The target is the tRNA-i(6)A37 modification enzyme MiaB from Cyanophyceae.

Target sequence: MKAAERSPRYFGRFEEVLVEGENPRDPSQVMGRTRGNRLTFFTGNLAELKGKVVKVKVTEVRPFSLTGEAVELCVSR

Starting minibinder sequence: NNQGGESEERRERRAREMIEIARQAARVYRRSKDEEEKEEILEDIVAIAFYAGGTDEADEALARIYREVLQ

Folding the sequences together gives this model.
């Protein structure tokens, strides 16, 4: 609930992100949610990734979202 | 499993949690004196709305959040 603060604990960590859409600000990025429902963006193709879980290394922490880089696909989900 | 819709309930709970995050974001937006933070929060609210909208319940909740940001 209190996701307003930037937390250094996220930077450099890996999160599993369920991809569900495009970043409305930047269509070259997809967006999804972590298991804790934190909105996360990373460069990717929605047509390939929608509905899949992607392992993402966090590179930026915002008040209510994360940005990262895809490391690999996690297709078990 | 279909044992009473627990999987569906989890999805609905996650959607409500995303909307609650947008509600908290709106509160921080209104209190913030940092223009860069406010811009990032607005972008996060818009992304959440794009992600979570599309049902009557979600759209009603998002409209209330939108009014809080504009007022």
């Amino acid at each position: 609930m209190k996701a307003a603060e930037r937390s250094p604990r996220y930077f450099g960590r890996f999160e599993e992100v369920l991809v569900e859409g495009e970043n409305p600000r930047d269509p070259s990025q997809v967006m999804g949610r972590t298991r804790g429902n934190r909105l996360t963006f990373f460069t990717g193709n929605l047509a390939e990734l929608k509905g899949k879980v992607v392992k993402v290394k966090v590179t930026e922490v915002r008040p209510f979202s994360l940005t990262g880089e895809a490391v690999e696909l996690c297709v078990s989900r | 499993n279909n044992q009473g819709g627990e999987s569906e309930e989890r999805r609905e709970r996650r959607a409500r949690e995303m909307i609650e995050i947008a509600r908290q974001a709106a509160r921080v937006y209104r209190r913030s004196k940092d223009e860069e933070e406010k811009e990032e929060i607005l972008e996060d609210i818009v992304a959440i709305a794009f992600y979570a909208g599309g049902t009557d319940e979600a759209d009603e909740a998002l409209a209330r959040i939108y009014r809080e940001v504009l007022q």

All structures and binding outcomes here are computed by a model, not measured.

The variant R11F+E43D+Y51Q is predicted to diminish binding, so the starting design remains the parent sequence, the best so far. In the parent, binder Tyr51 hydrogen-bonds to target Glu20 and Arg33 and rests against Met31. Binder Glu43 forms salt bridges with target Arg25 and Arg62, while Arg11 has no persistent contact. The variant cannot be placed reliably, but swapping a large ring for polar glutamine plausibly sacrifices packing.

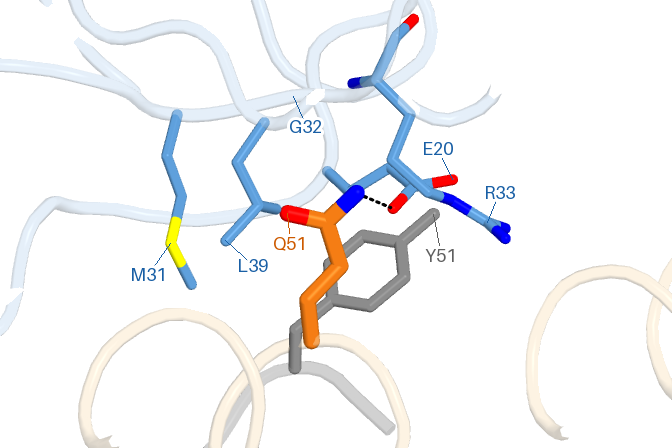
Y51Q near target Glu20, Met31 and Arg33, with the old side chain in gray, the new one in orange and target residues in blue. Each close-up shows one of several predicted models, with close polar atoms joined by dashes; the text goes by what most predictions agree on, which may be fewer bonds.

With E17D+E20A, predicted binding is essentially unchanged, and the parent is kept. The shorter Asp17 preserves the binder's hydrogen bond to target Asn37 and adds a salt bridge to Arg33. Binder position 20 stays off the interface, and binder Gln24 gains contact with target Phe64. Either acid appears to suit position 17.

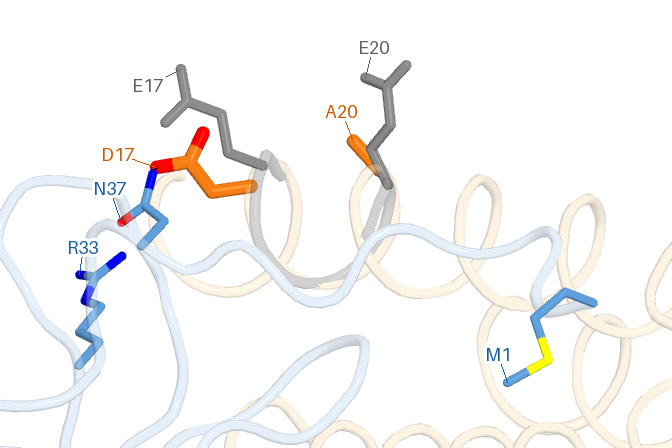
E17D+E20A with target Met1, Arg33 and Asn37.

Q24E+Y51M performs on a par with the parent sequence in silico and is not adopted. Binder residue 24 shifts from target Met1 to Phe64. Met51 gives up the tyrosine's hydrogen bonds but packs against target Glu20, Met31 and Leu39, while binder Glu40 loses its salt bridge to target Arg6. Nonpolar packing at position 51 may therefore matter more than hydrogen bonding.

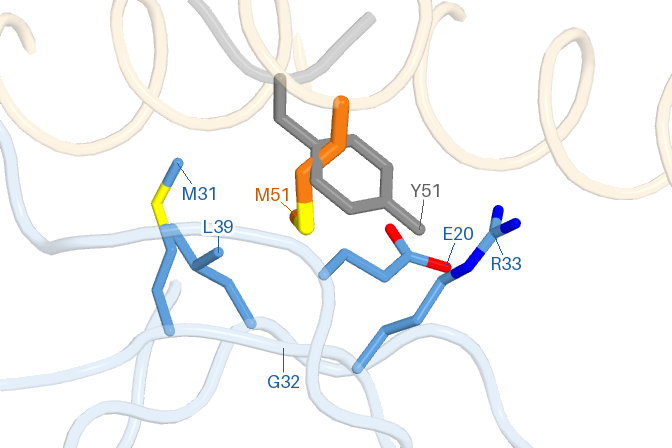
Y51M with target Glu20, Met31, Arg33 and Leu39.

E17K+D44R comes out far behind in the prediction, and no dependable binding mode emerges. In the parent, binder Asp44 hydrogen-bonds to target Ser65 and the Phe64 backbone, and Glu17 to target Asn37. A long cation is a poor substitute for a short hydrogen-bond acceptor, and both charge reversals probably invite repulsion from nearby target arginines.

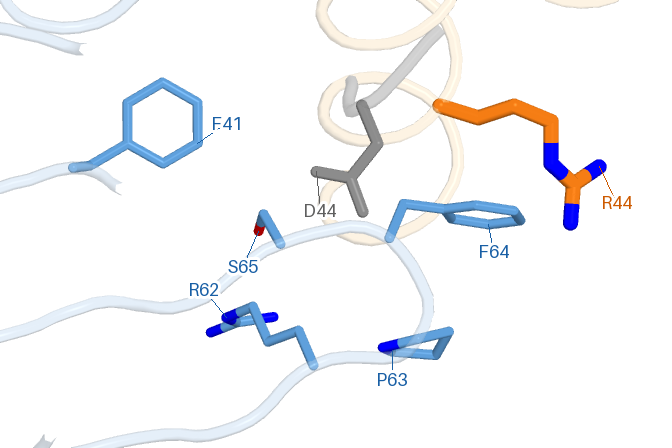
D44R with target Arg62, Phe64 and Ser65.

Predicted binding is weaker for R14K+E17F+I41V, whose position on the target is uncertain. Lysine retains the positive charge that binder Arg14 holds close to target Arg33. Phenylalanine cannot reproduce the hydrogen bond from binder Glu17 to target Asn37, and valine offers less surface than Ile41 to target Pro63 and Phe64. Any of these could contribute.

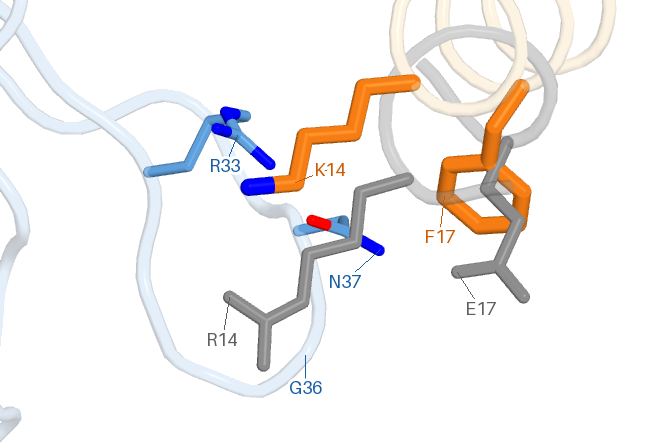
R14K+E17F with target Arg33, Gly36 and Asn37.

E40V+I48V underperforms badly in silico and yields no trustworthy complex. Binder Glu40 normally pairs with target Arg6 and lies against Arg62 and Pro63, whereas Ile48 only grazes target Leu39. Valine removes the charge and reach of position 40, and its weak helix propensity may also unsettle the binder's second helix.

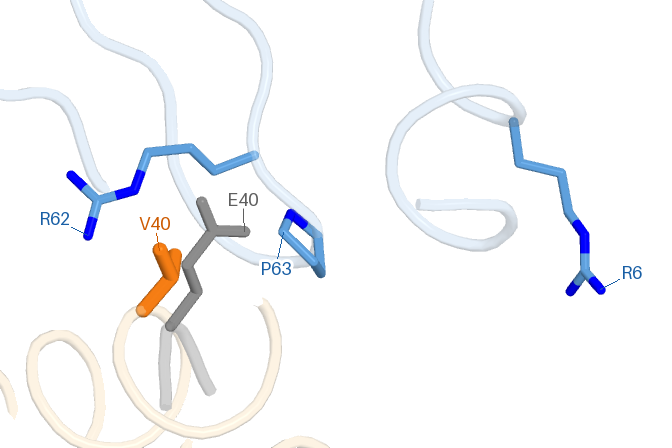
E40V with target Arg6, Arg62 and Pro63.

E40Y+I41Y+D44N is predicted to diminish binding sharply, leaving the docking unresolved. All three binder positions face the target segment from Arg62 to Ser65. The mutations remove two negative charges near Arg62 and introduce bulky rings where Glu40 and Ile41 meet Pro63 and Phe64. Lost electrostatic attraction and crowding are both reasonable explanations.

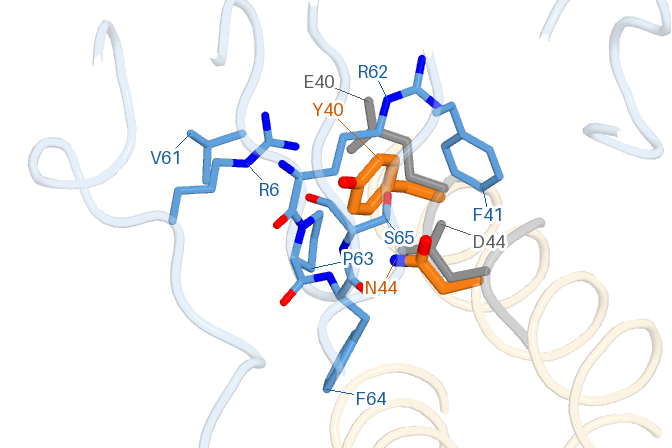
E40Y+D44N, overlaid on the parent pose, with target Arg6 and Arg62 through Ser65.

M18H+E43D comes out behind in the prediction. Binder Asp43 keeps the salt bridges that glutamate makes with target Arg25 and Arg62. His18, however, loses the methionine's packing on target Leu39 and merely brushes Asn37, and binder Arg14 no longer rests on target Arg33. The contacts point toward position 18, although the mutations are not tested separately.

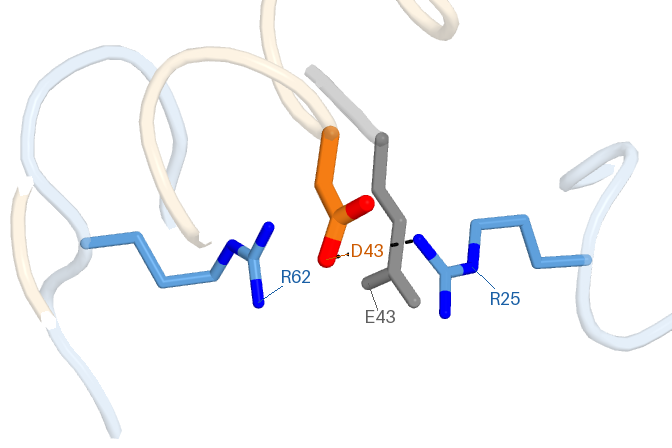
E43D with target Arg25 and Arg62.

For E20M+A25L+I41E, predicted binding is much weaker and the model settles on no clear arrangement. Binder Ala25 and Ile41 both pack against target Phe64, with Ile41 also covering Pro63, while binder Glu20 makes no lasting contact. Leucine may overfill the space beside the ring, and glutamate would put a charge against a nonpolar patch.

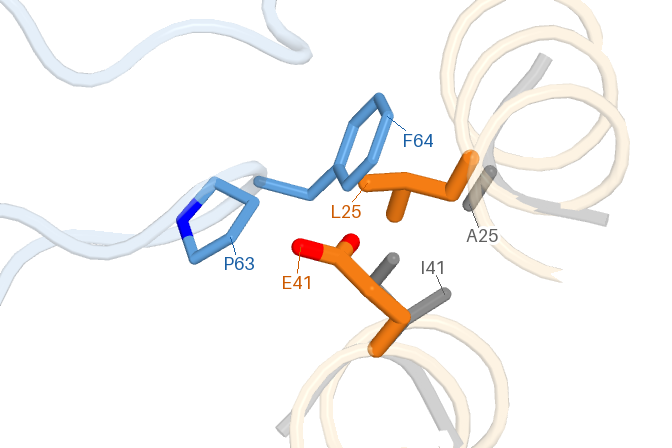
A25L+I41E, overlaid on the parent pose, with target Pro63 and Phe64.

R14S+A47R+I48W falls far behind in silico, with no credible placement. Binder Ala47 sits against target Pro24 and Phe41, so arginine there would bring bulk and positive charge close to target Arg25 and Arg62. Tryptophan greatly enlarges binder position 48 beside target Leu39, and serine probably forfeits the packing of binder Arg14 on target Arg33.

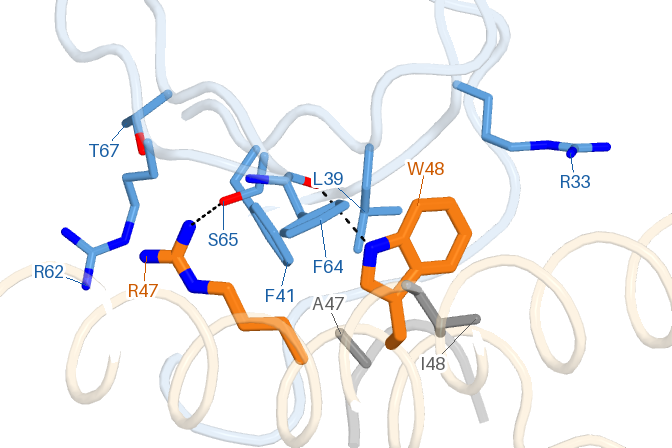
A47R+I48W with target Leu39, Phe41, Arg62 and Phe64.

I21V+A47D is predicted to boost binding and becomes the parent sequence. Binder Asp47 gives up the alanine's contact with target Pro24 but stays against Phe41 and forms a salt bridge with Arg25. Val21 only skims target Asn37, on which isoleucine packs, and Phe64. Elsewhere, binder Arg14 gains contact with target Glu20, and binder Glu40 loses both its pairing with target Arg6 and its unfavorable proximity to Glu60. A short acid complementing this basic patch is the likeliest source of the gain, though it is not isolated.

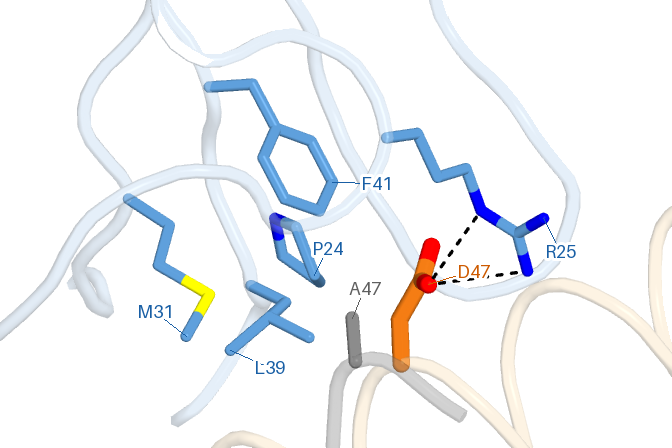
A47D with target Pro24, Arg25 and Phe41.

G4P+Y51F+V69A outperforms the parent sequence in silico and replaces it. Binder Phe51 loses the hydroxyl's hydrogen bond to target Glu20 but keeps the ring's packing on Glu20, Met31, Gly32, Arg33 and Leu39, again suggesting a mainly hydrophobic role. Binder Arg14 moves away from target Glu20 and from the like charge of Arg33. Binder positions 4 and 69 remain clear of the target, so indirect effects cannot be excluded.

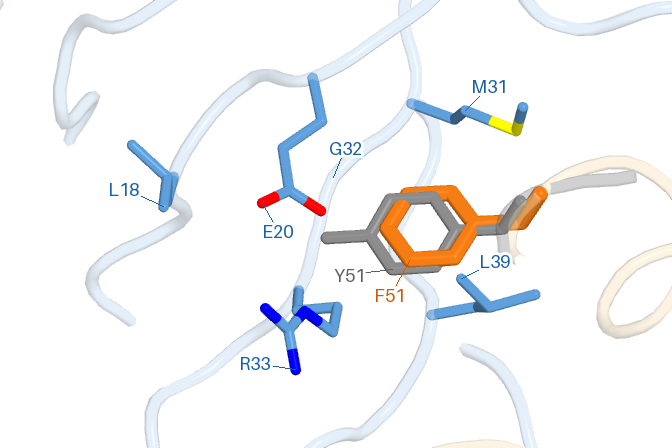
Y51F with target Glu20, Met31, Gly32, Arg33 and Leu39.

V21I+D47A+G53A is predicted to diminish binding substantially, and the parent stands. Binder Ala47 still touches target Phe41 but cannot pair with Arg25. Ile21 makes the same marginal contacts as valine, and the binder's loop position 53 makes none. Binder Glu43 trades a backbone hydrogen bond with target Arg25 for a salt bridge, while Glu40 again approaches target Glu60. The result supports a role for Asp47, although losing the loop glycine may also carry a cost.

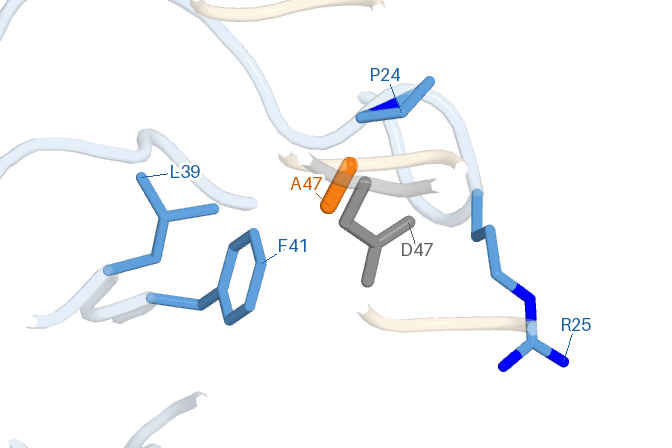
D47A with target Pro24, Arg25 and Phe41.

Predicted binding is far weaker with E17V+A25S+E36D, for which no reliable complex is obtained. Valine eliminates the salt bridge that binder Glu17 now makes with target Arg33, and serine places a polar group where Ala25 meets target Phe64. Binder Glu36 has no regular partner. Each replacement also favors a helix less than the residue it displaces.

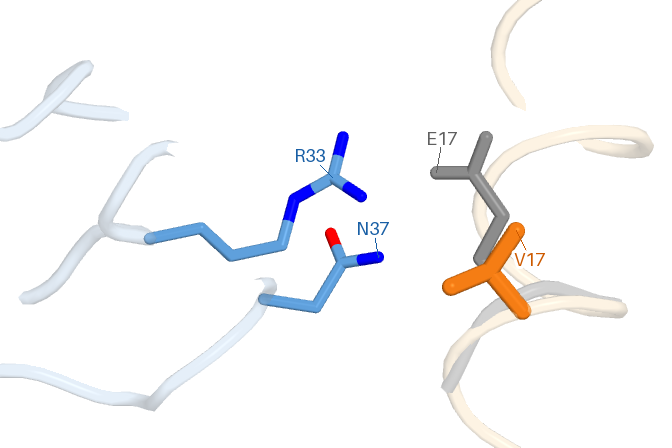
E17V, overlaid on the parent pose, with target Arg33 and Asn37.

E37I+D44M+F51Y underperforms by a wide margin in silico, and its orientation is undetermined. Binder Asp44 now forms a salt bridge with target Arg62 alongside its hydrogen bonds to Ser65 and the Phe64 backbone, a network methionine cannot sustain. Binder Glu37 scarcely reaches target Pro63, and earlier parents accommodate Tyr51, which makes position 44 the main suspect.

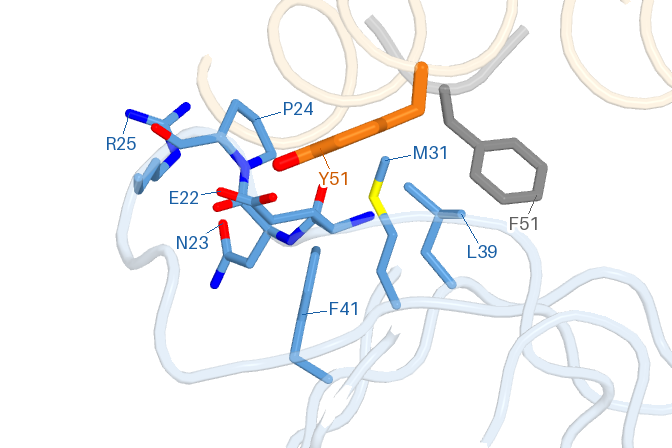
F51Y, overlaid on the parent pose, with target Met31, Leu39 and Phe41.

D44R+F50I+F51Y likewise comes out far behind in the prediction, without a well-defined pose. Arginine replaces the acid at binder position 44 with a charge likely to repel target Arg62. Isoleucine removes the ring that binder Phe50 lays on target Pro24 and Met31, and tyrosine restores the hydroxyl at position 51. The pattern again implicates Asp44 without isolating it.

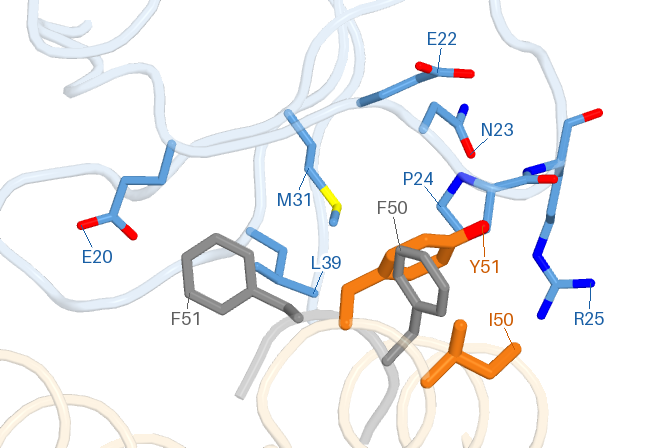
F50I+F51Y, overlaid on the parent pose, with target Glu20, Pro24, Met31 and Leu39.

M18A+E36Q+E37I is predicted to diminish binding greatly. Binder Met18 packs against target Arg33, Asn37 and Leu39, and alanine loses all of this. Gln36 makes only a glancing contact with target Arg6, while Ile37 packs on target Glu5 and Pro63. These peripheral additions apparently do not offset the loss of methionine, and the removal of two acids may also hurt.

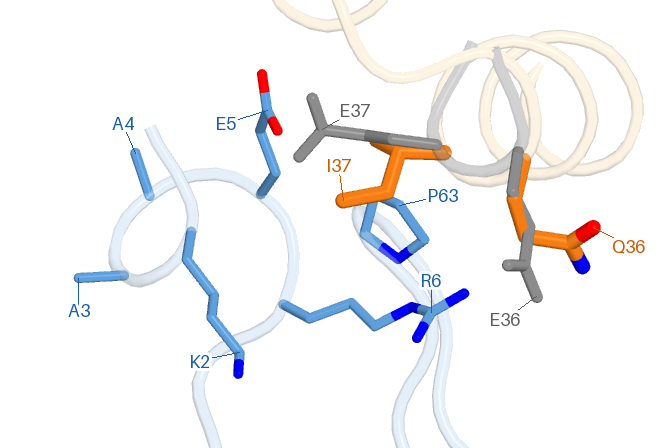
E36Q+E37I with target Glu5, Arg6 and Pro63.

With E40Q+I41S+F51L, predicted binding is much weaker and the docking is ambiguous. Glutamine removes the charge through which binder Glu40 pairs with target Arg6 in this parent. Serine strips the nonpolar surface that Ile41 presents to target Pro63 and Phe64, and leucine shrinks binder position 51 over target Met31 and Leu39. The earlier tolerance of Met51 suggests that losing the ring is not the whole explanation.

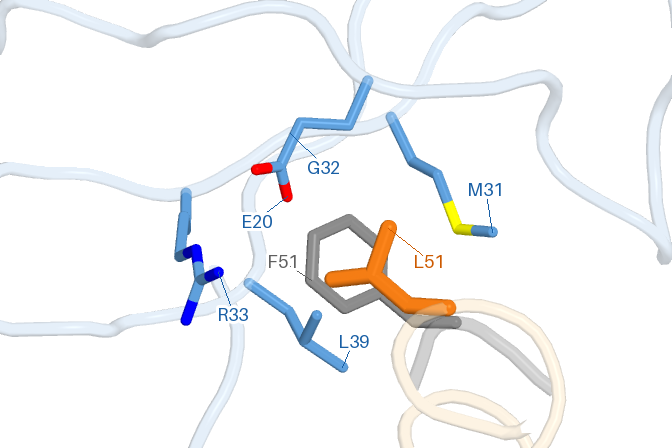
F51L with target Glu20, Met31, Arg33 and Leu39.

Q24E+F50L+L62F comes out ahead in the prediction and is carried forward. Binder Glu24 packs on target Phe64 as glutamine does. Leu50 keeps the contact with target Pro24 but loses Met31, and binder position 62, in the third helix, stays away from the target. The contacts do not explain the improvement.

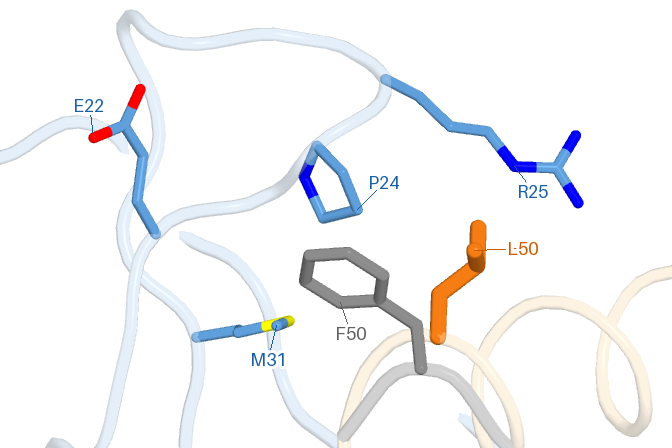
F50L with target Pro24, Arg25 and Met31.

This variant is the best overall, with a confidently modelled interface and much stronger predicted binding than the starting design. It carries G4P+I21V+Q24E+A47D+F50L+Y51F+L62F+V69A.

Final sequence: NNQPGESEERRERRAREMIEVAREAARVYRRSKDEEEKEEILEDIVDIALFAGGTDEADEAFARIYREALQ

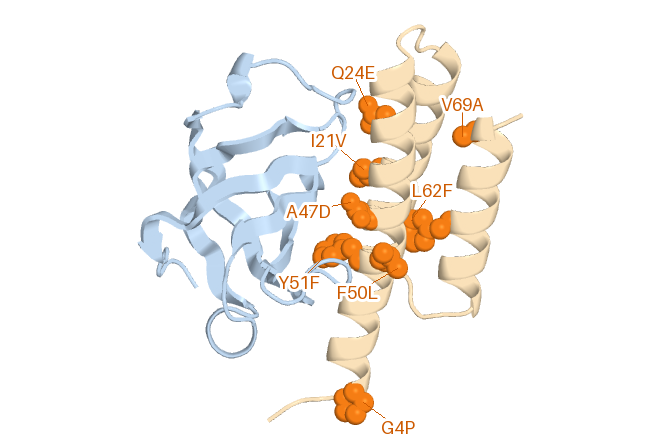
The final complex, with the target in pale blue, the binder in pale orange and side chains that differ from the start as orange spheres.

The predictions favor a binder that meets this target's arginines with acids and covers the adjacent nonpolar patches, though the role of each position is inferred from combined mutations. On the binder's second helix, Asp44 pairs with target Arg62 and hydrogen-bonds to Ser65 and the Phe64 backbone, and every variant replacing it falls far behind in silico. Binder Asp47 bridges target Arg25 and Arg62, and Glu43 also engages Arg62. An acid at binder position 17 complements target Arg33, and Glu40 is best retained beside target Pro63.

For packing, the predictions favor binder Ile41, a small Ala25 and Val28 around target Phe64, and the long side chain of Met18 against target Arg33. Binder position 51 suits a large hydrophobic residue over target Met31 and Leu39, with phenylalanine in the best design, while leucine suffices at position 50 against target Pro24. The changes to avoid, on these predictions, are positive charge at binder positions 17, 44 and 47, loss of the acid at 40 or 44, polar residues at 41, and replacement of Met18 with a small or polar side chain.